# Side-chain recognition between a nanobody and a DUF4248 protein

The target is a DUF4248 domain-containing protein from uncultured *Bacteroides* sp.

Target sequence: MIQEKETKKYPYMGCYLFTKVAAMYFSTYTRADVCKRCFIEKIEEDKELYEKLKATEFTVTNKYVTPKQMSLIIEYWGIPYGI

Starting nanobody, numbered sequentially along the chain: QVQLVESGGRLVQTGGSLRLSCAASGDTSNLSYDGWFRQAPGKEREFVAAIRKKPGIKYYADSVAGRFTISRDNAKNTVALQMNSLKPEDTAIYYCAARFNGLPGEVVIYWGQGTQVTVSS

Predicted starting complex, target first:
């Protein structure tokens, strides 16, 4: 029996505010500063992802996440929404 | 191809507990997260809980937060849902779902066949 499967498309991933990306991944928290701290902590703990991000001039103090940086995060963590 | 097999659904009394399990087999290399949805008669399928394979963050629907706990065994590719303090409104078919990264701009979701949970008054 073939397993039921579904393909979904997700919105264009342009530049995102760093704080918005944090809020999307860590939406279980209600405070934006907590989401941001958790996001930074988990990025730094994921050494392979973090090294690839740093090669794109990513820093945890940047205001925006570029499309390339966002695609790297999605590669490792999956899309941040669309549960 | 990926197959998901749920187990553990049964009849329980209000206030009782159940543990659901879902095992994934096949090529799971692109699995990004998995979890549980449920569908009660006459209602749309609704989100219950999910856990990301990485970075391990868990998500819960408001209606189950504090009562249900999701966990994942990455080595076995199994996800479990511990359901405590069950209420009649938790009665539904519970579906395991696994979300995979697909082509750029796409995700692929595999669904299990469902397991019936019935909570009697």

All structures and binding effects here are computational predictions, with no experimental measurement behind them.

## 1. I57→V, Y59→F and I109→F

Model output for I57→V, Y59→F and I109→F: greatly impaired binding. In the reference (the best design so far), I57 rests against target F26, Y59 hydrogen-bonds to the target's Y25 backbone, and I109 lies along target E6 and K8. The mutant cannot be placed reliably. Phenylalanine lacks tyrosine's hydroxyl, but no single substitution can be blamed.

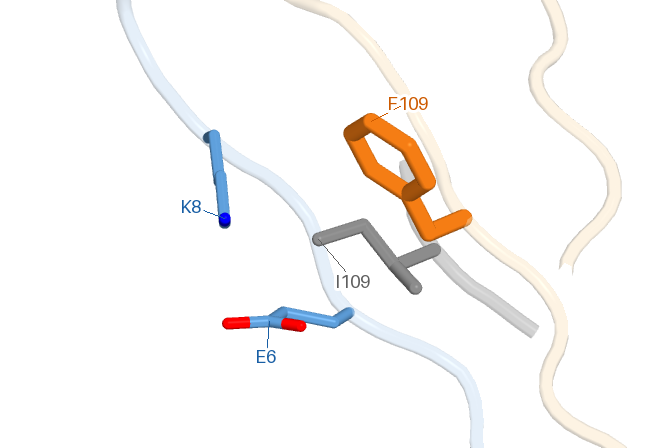
I109→F near target E6 and K8, with the old side chain gray, the new one orange and target residues blue. Each close-up shows one of several predicted models, with close polar atoms joined by dashes; the text goes by what most predictions agree on, which may be fewer bonds.

## 2. G105→S, E106→P and V107→F

From what the model says, G105→S, E106→P and V107→F together likely diminish binding severely. In the reference's CDR3, G105 and V107 pair backbone to backbone with target Y10 and K8, while E106 touches target T7 and K9. No dependable complex emerges for the mutant. Proline's constrained backbone or the added bulk may disrupt this strand pairing.

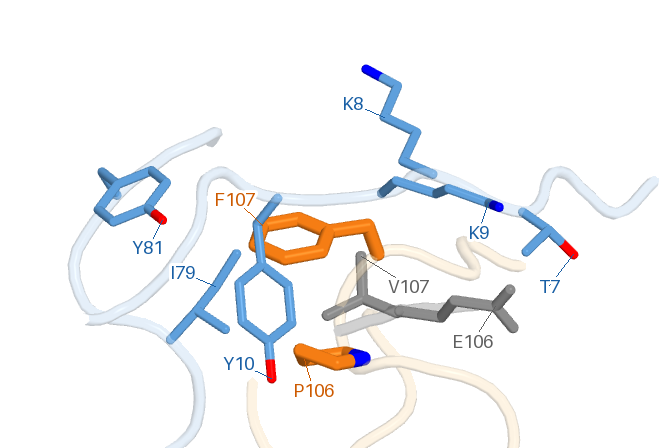
V107→F and E106→P, laid onto the earlier pose, near target K8, K9, Y10 and I79.

## 3. K54→R

Consider K54→R, which is predicted to improve binding. Lysine in this CDR2 position forms a salt bridge with target D46. Arginine keeps it, reaches target E48, and lies against target Y76 and W77. Its broad, flat guanidinium group plausibly suits a site where acids adjoin aromatic rings. The mutant becomes the reference.

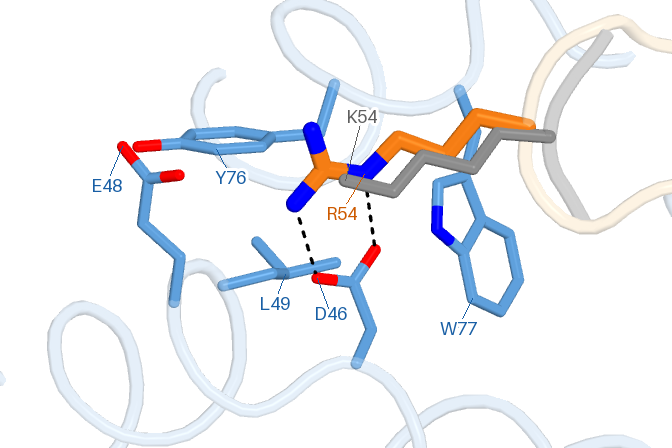
K54→R among target D46, E48, Y76 and W77.

## 4. Y33→F and R54→I

The binder is changed by Y33→F and R54→I. What follows for predicted binding is severe impairment, with no trustworthy placement. Y33 in CDR1 normally contacts target G82 and I83. Isoleucine cannot reproduce R54's salt bridges, a plausible cause, although the loss of Y33's hydroxyl is not tested separately.

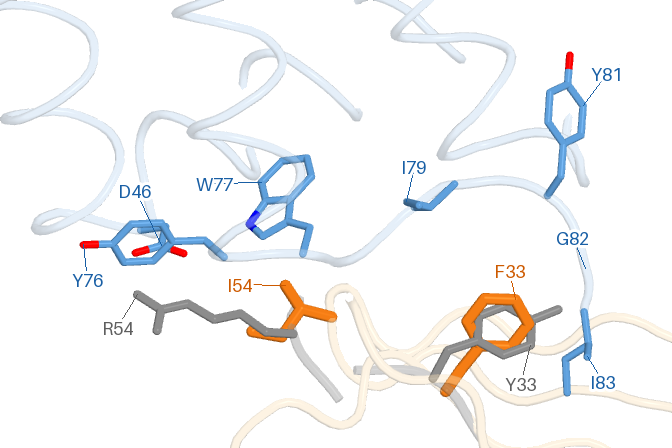
R54→I and Y33→F with target D46, W77, G82 and I83.

## 5. R54→N and K58→Y

Model output for R54→N and K58→Y: much weaker binding, and an uncertain binding mode. K58 only grazes target T28, so it has little contact to lose. Asparagine is polar but short and neutral, which again suggests that the target's acidic patch favors a long cation at binder position 54.

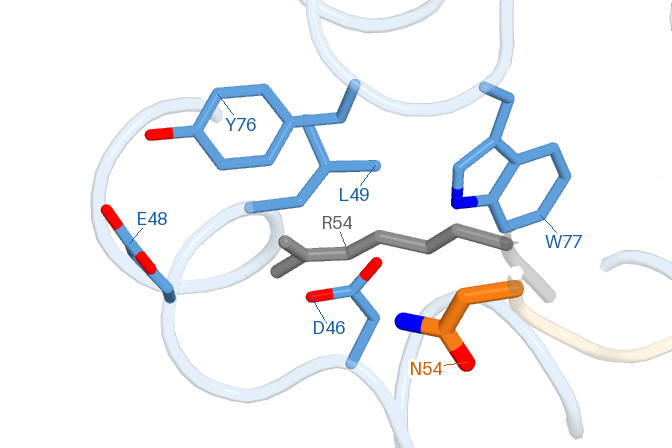
R54→N, laid onto the earlier pose, near target D46, E48 and W77.

## 6. Y59→I and P104→T

From what the model says, Y59→I with P104→T likely weakens binding sharply, leaving no credible pose. Isoleucine cannot make Y59's hydrogen bond to the target's Y25 backbone. P104 has no lasting target contact, but its ring may help shape CDR3, so either change could matter.

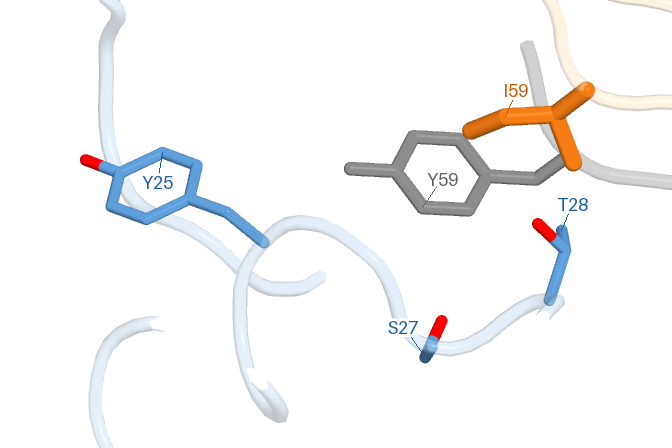
Y59→I beside target Y25, S27 and T28.

## 7. A50→Y

Consider A50→Y, which in the model worsens binding greatly. The small CDR2 alanine makes no persistent target contact, and the mutant has no reliable pose, so contacts do not explain the result. The ring may lack room among its present neighbors.

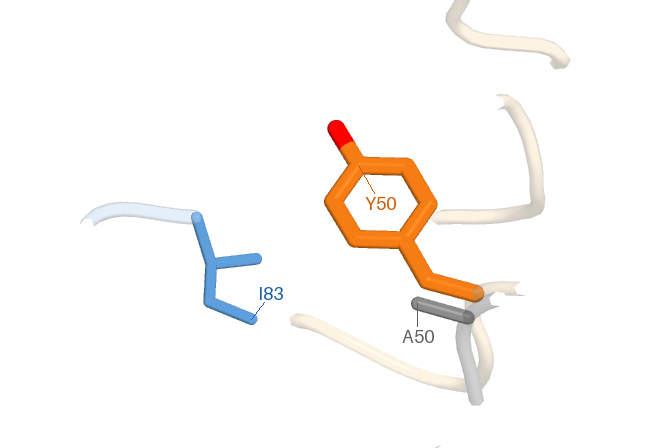
A50→Y near target I83.

## 8. R52→L

The binder is changed by R52→L. What follows for computed binding is a large loss. R52 in CDR2 touches target Y25 and P80 and hydrogen-bonds to the backbone of target W77, I79, P80 and Y81. Leucine retains only the Y25 contact. Arginine's ability to donate hydrogen bonds to backbone carbonyls appears central here.

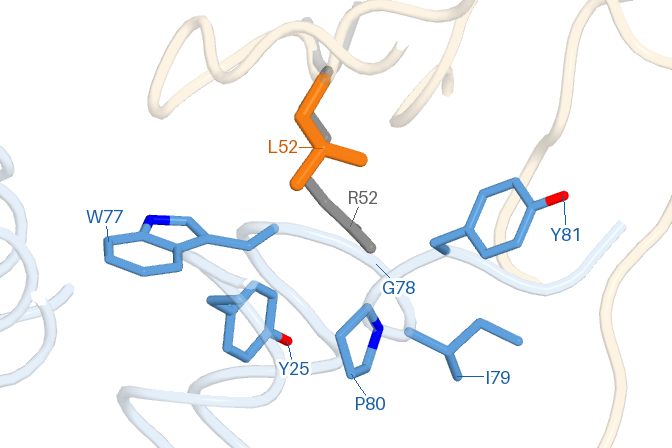
R52→L with target Y25, W77, I79, P80 and Y81.

## 9. Y59→K and P104→L

Model output for Y59→K and P104→L: strongly impaired binding, with no settled pose. Lysine can donate a hydrogen bond, as Y59 does to target Y25, but lacks the rigid ring. Every mutant replacing Y59 so far fares badly, though each also carries another change.

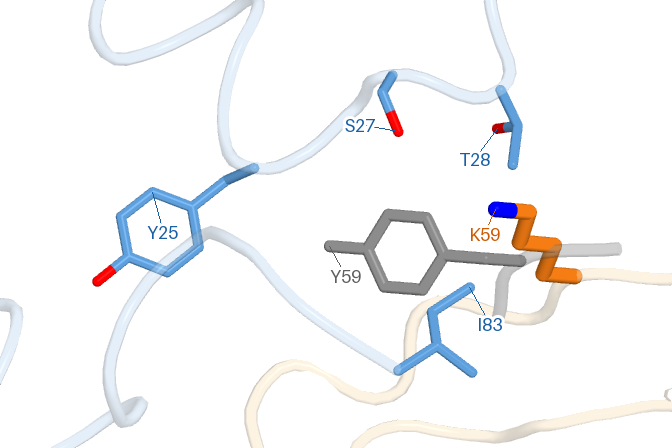
Y59→K near target Y25, S27 and T28.

## 10. R54→I, V107→Y and V108→N

From what the model says, R54→I, V107→Y and V108→N likely diminish binding greatly. In the reference, V107 nestles against target Y10 and I79, and V108 against target K5. The mutant, which cannot be positioned with confidence, alters both valines and gives up R54's salt bridges, so the causes are inseparable.

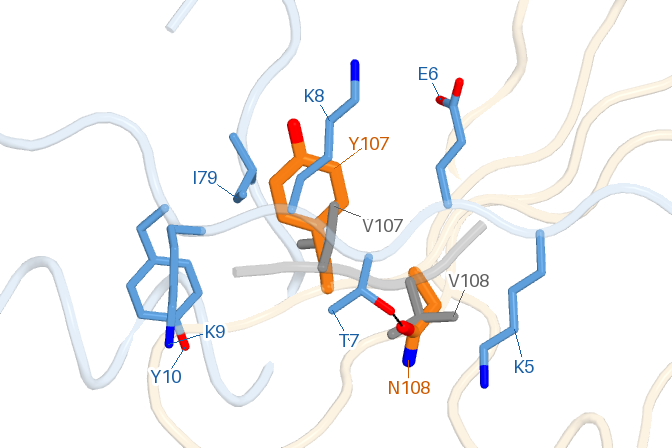
V107→Y and V108→N near target K5, K8, Y10 and I79.

## 11. R99→L

Consider R99→L, which is expected to worsen binding. R99 in CDR3 hydrogen-bonds to the backbone of target I79, Y81 and G82 and touches target I79 and I83. Leucine contacts only G82, and neighboring hydrogen bonds rearrange. In this reference, a nonpolar side chain seems a poor exchange for those backbone bonds.

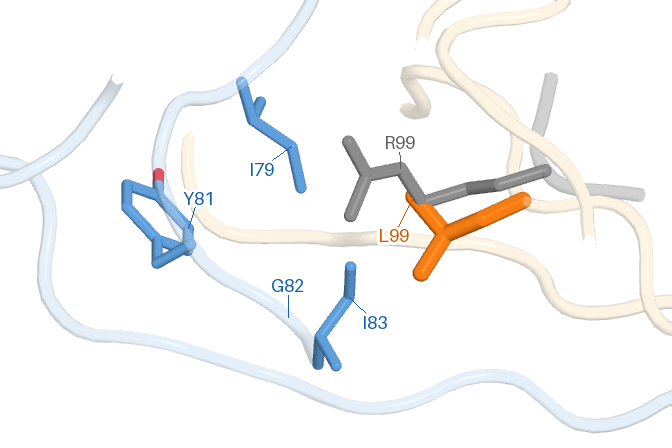
R99→L beside target I79, Y81, G82 and I83.

## 12. S32→K and P55→I

The binder is changed by S32→K and P55→I. What follows for predicted binding is enhancement. Serine merely brushes target W77 and G78, whereas lysine lies against both and hydrogen-bonds to the target's E75 backbone. Isoleucine keeps proline's contacts with target K42 and W77, adds target F26, and bonds to K42 through its backbone.

Both may contribute by covering more surface around W77. Meanwhile, binder R99 loses its hold on target I79 and sits near the like-charged target K8. This mutant becomes the reference.

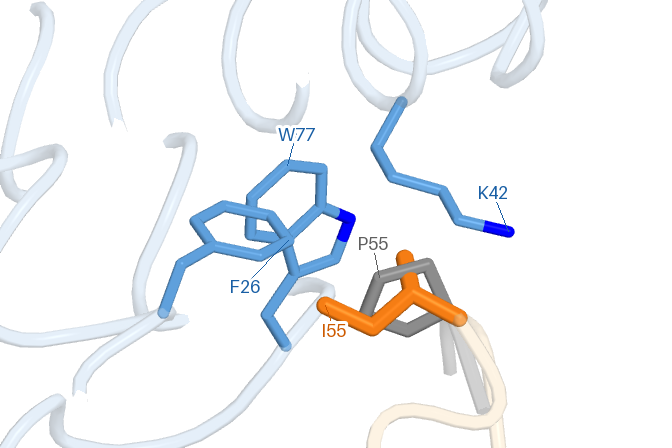
P55→I against target F26, K42 and W77.

## 13. R99→E

Model output for R99→E: essentially unaltered binding. Glutamate gives up arginine's contact with target I83 and hardly reaches target I79, but removes the positive charge near target K8. These effects may cancel. Arginine is also less engaged here than when leucine was tried, which could explain the tolerance. R99 is retained.

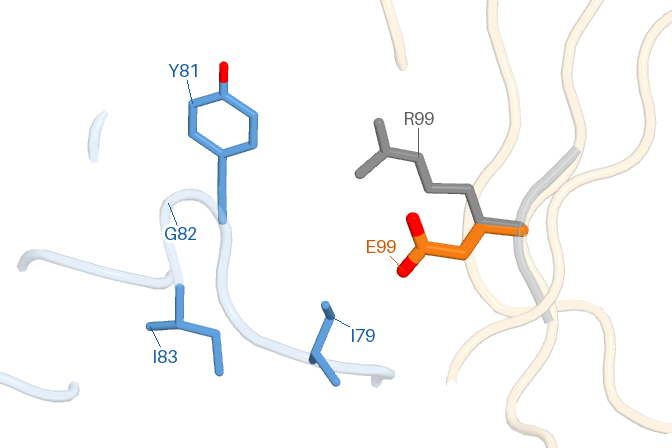
R99→E near target I79, Y81, G82 and I83.

## 14. K32→A and I109→T

From what the model says, K32→A with I109→T likely diminishes binding. Alanine loses lysine's hydrogen bond to target E75 and scarcely reaches target W77 and G78. Threonine preserves backbone pairing with target E6 but loses isoleucine's side-chain contacts with E6 and target K8. This mutant alone cannot apportion the cost.

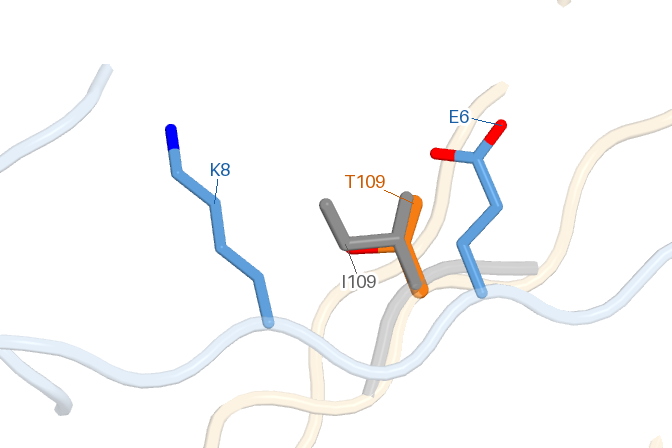
I109→T alongside target E6 and K8.

## 15. Y33→I, I57→L and V107→I

Consider Y33→I, I57→L and V107→I, which together worsen modelled binding greatly. I33 no longer holds target I83, L57 keeps target F26 but loses target T28, and I107 maintains backbone pairing with target K8. Binder K32 and F47 also lose contacts. Weakened packing around target I83 and W77 may outweigh the gains, including a salt bridge from binder R45 to target E4.

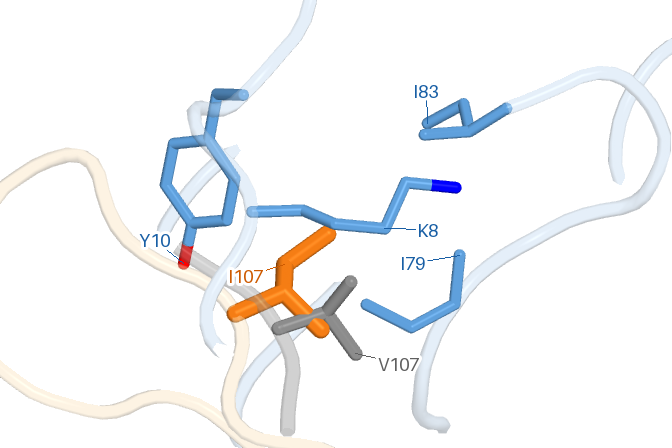
V107→I with target K8, Y10 and I79.

## 16. I109→T

The binder is changed by I109→T alone. What follows for predicted binding is no net effect, and the reference stands. Side-chain contacts with target E6 and K8 disappear, but backbone pairing with E6 survives, and threonine is β-branched like isoleucine, which suits a strand. This points to K32→A as the main liability in mutant 14.

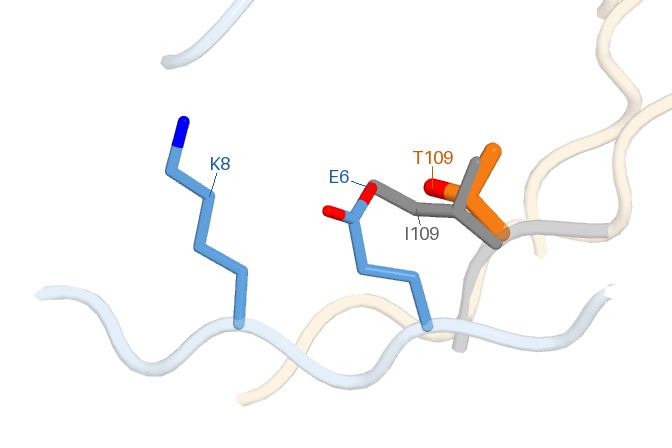
I109→T next to target E6 and K8.

## 17. K58→T

Model output for K58→T: about the same binding. Both residues hydrogen-bond to target T28 through their own backbone, which probably explains why the side chain can be shortened. Binder Y33 gains a bond to the target's G82 backbone without evident benefit. The reference keeps K58.

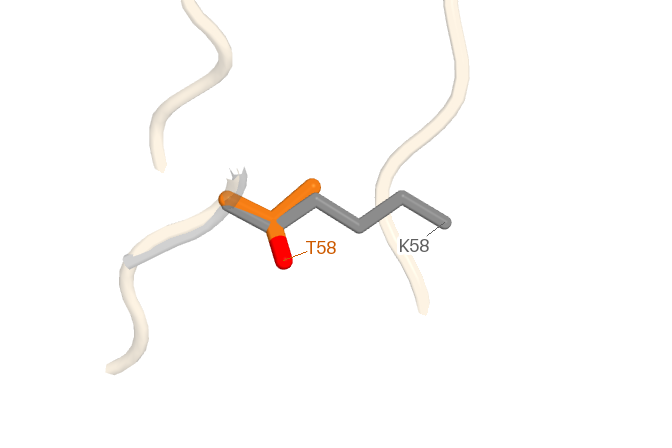
K58→T, with no target residue close enough to be drawn.

## 18. Y33→T, A50→Y and I109→T

From what the model says, Y33→T, A50→Y and I109→T together likely enhance binding. T33 preserves contact with target I83, Y50 now reaches target G82 and I83, and T109 keeps backbone pairing with target E6. Binder Y59 trades its bond to target Y25 for contact with target S27 and T28.

A50→Y alone fared badly with Y33 present, so shrinking residue 33 may make room for the new ring. That is an inference, since other positions differ too. All three substitutions enter the reference.

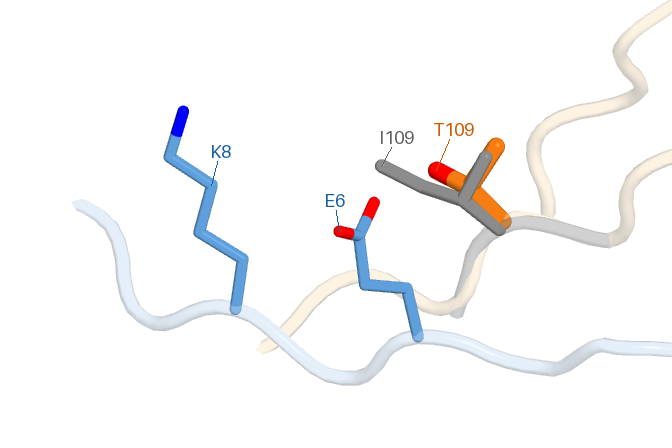
I109→T beside target E6 and K8.

## 19. D34→Y and R99→Y

Consider D34→Y and R99→Y, which are predicted to worsen binding greatly. In the reference, D34 skims target I83, while R99 touches it and hydrogen-bonds to the target's G82 backbone. Neither tyrosine keeps a stable target contact. The pose shifts, binder T33 and F37 lose I83, and binder Y50 loses G82. The added rings may overcrowd this region, and the reference stands.

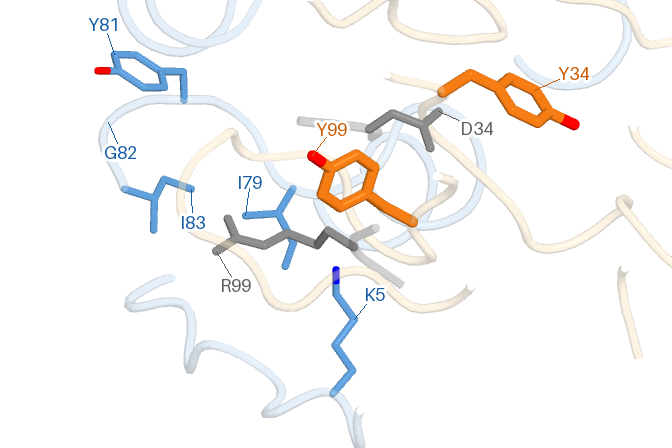
R99→Y and D34→Y near target I79, Y81, G82 and I83.

## 20. What the predictions favor

The best design is mutant 18, carrying S32→K, Y33→T, A50→Y, K54→R, P55→I and I109→T. It has a confidently modelled interface and is predicted to bind far better than the starting nanobody.

Final sequence: QVQLVESGGRLVQTGGSLRLSCAASGDTSNLKTDGWFRQAPGKEREFVAYIRKRIGIKYYADSVAGRFTISRDNAKNTVALQMNSLKPEDTAIYYCAARFNGLPGEVVTYWGQGTQVTVSS

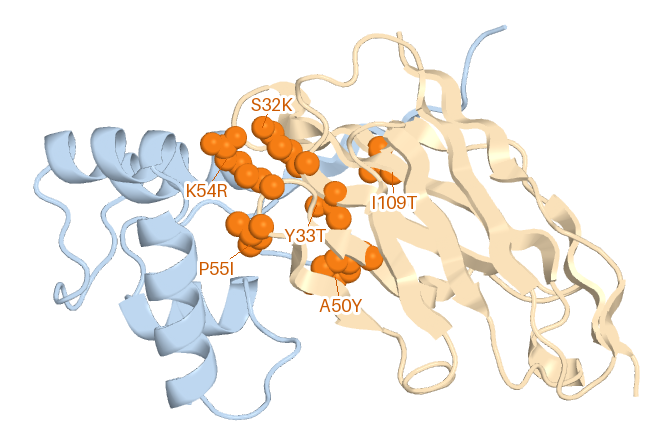
The whole final complex, with the target pale blue, the binder pale orange and side chains that differ from the start as orange spheres.

The predictions favor long, positively charged side chains around target W77. Binder R52 bonds to the backbone of the target's C-terminal segment, R54 pairs with target D46 beside the aromatic rings, and K32 reaches the target's E75 backbone. Hydrophobic I55 and I57 cover target F26, with Y59 nearby against target S27 and T28.

Target I83 is best accommodated by binder F37, F47, Y50 and a small T33, with R99 alongside. The target's N-terminal strand calls for backbone pairing from binder G105, V107, T109 and W111. Threonine is tolerated at binder positions 58 and 109, where the backbone makes the hydrogen bond.

The predictions argue against short or nonpolar replacements for binder K32, R52 and R54, leucine at 99, and crowding near target I83, such as Y50 combined with Y33. Replacing Y59 or putting proline or aromatic rings into binder positions 106 and 107 also looks unfavorable, though that evidence comes only from combined substitutions.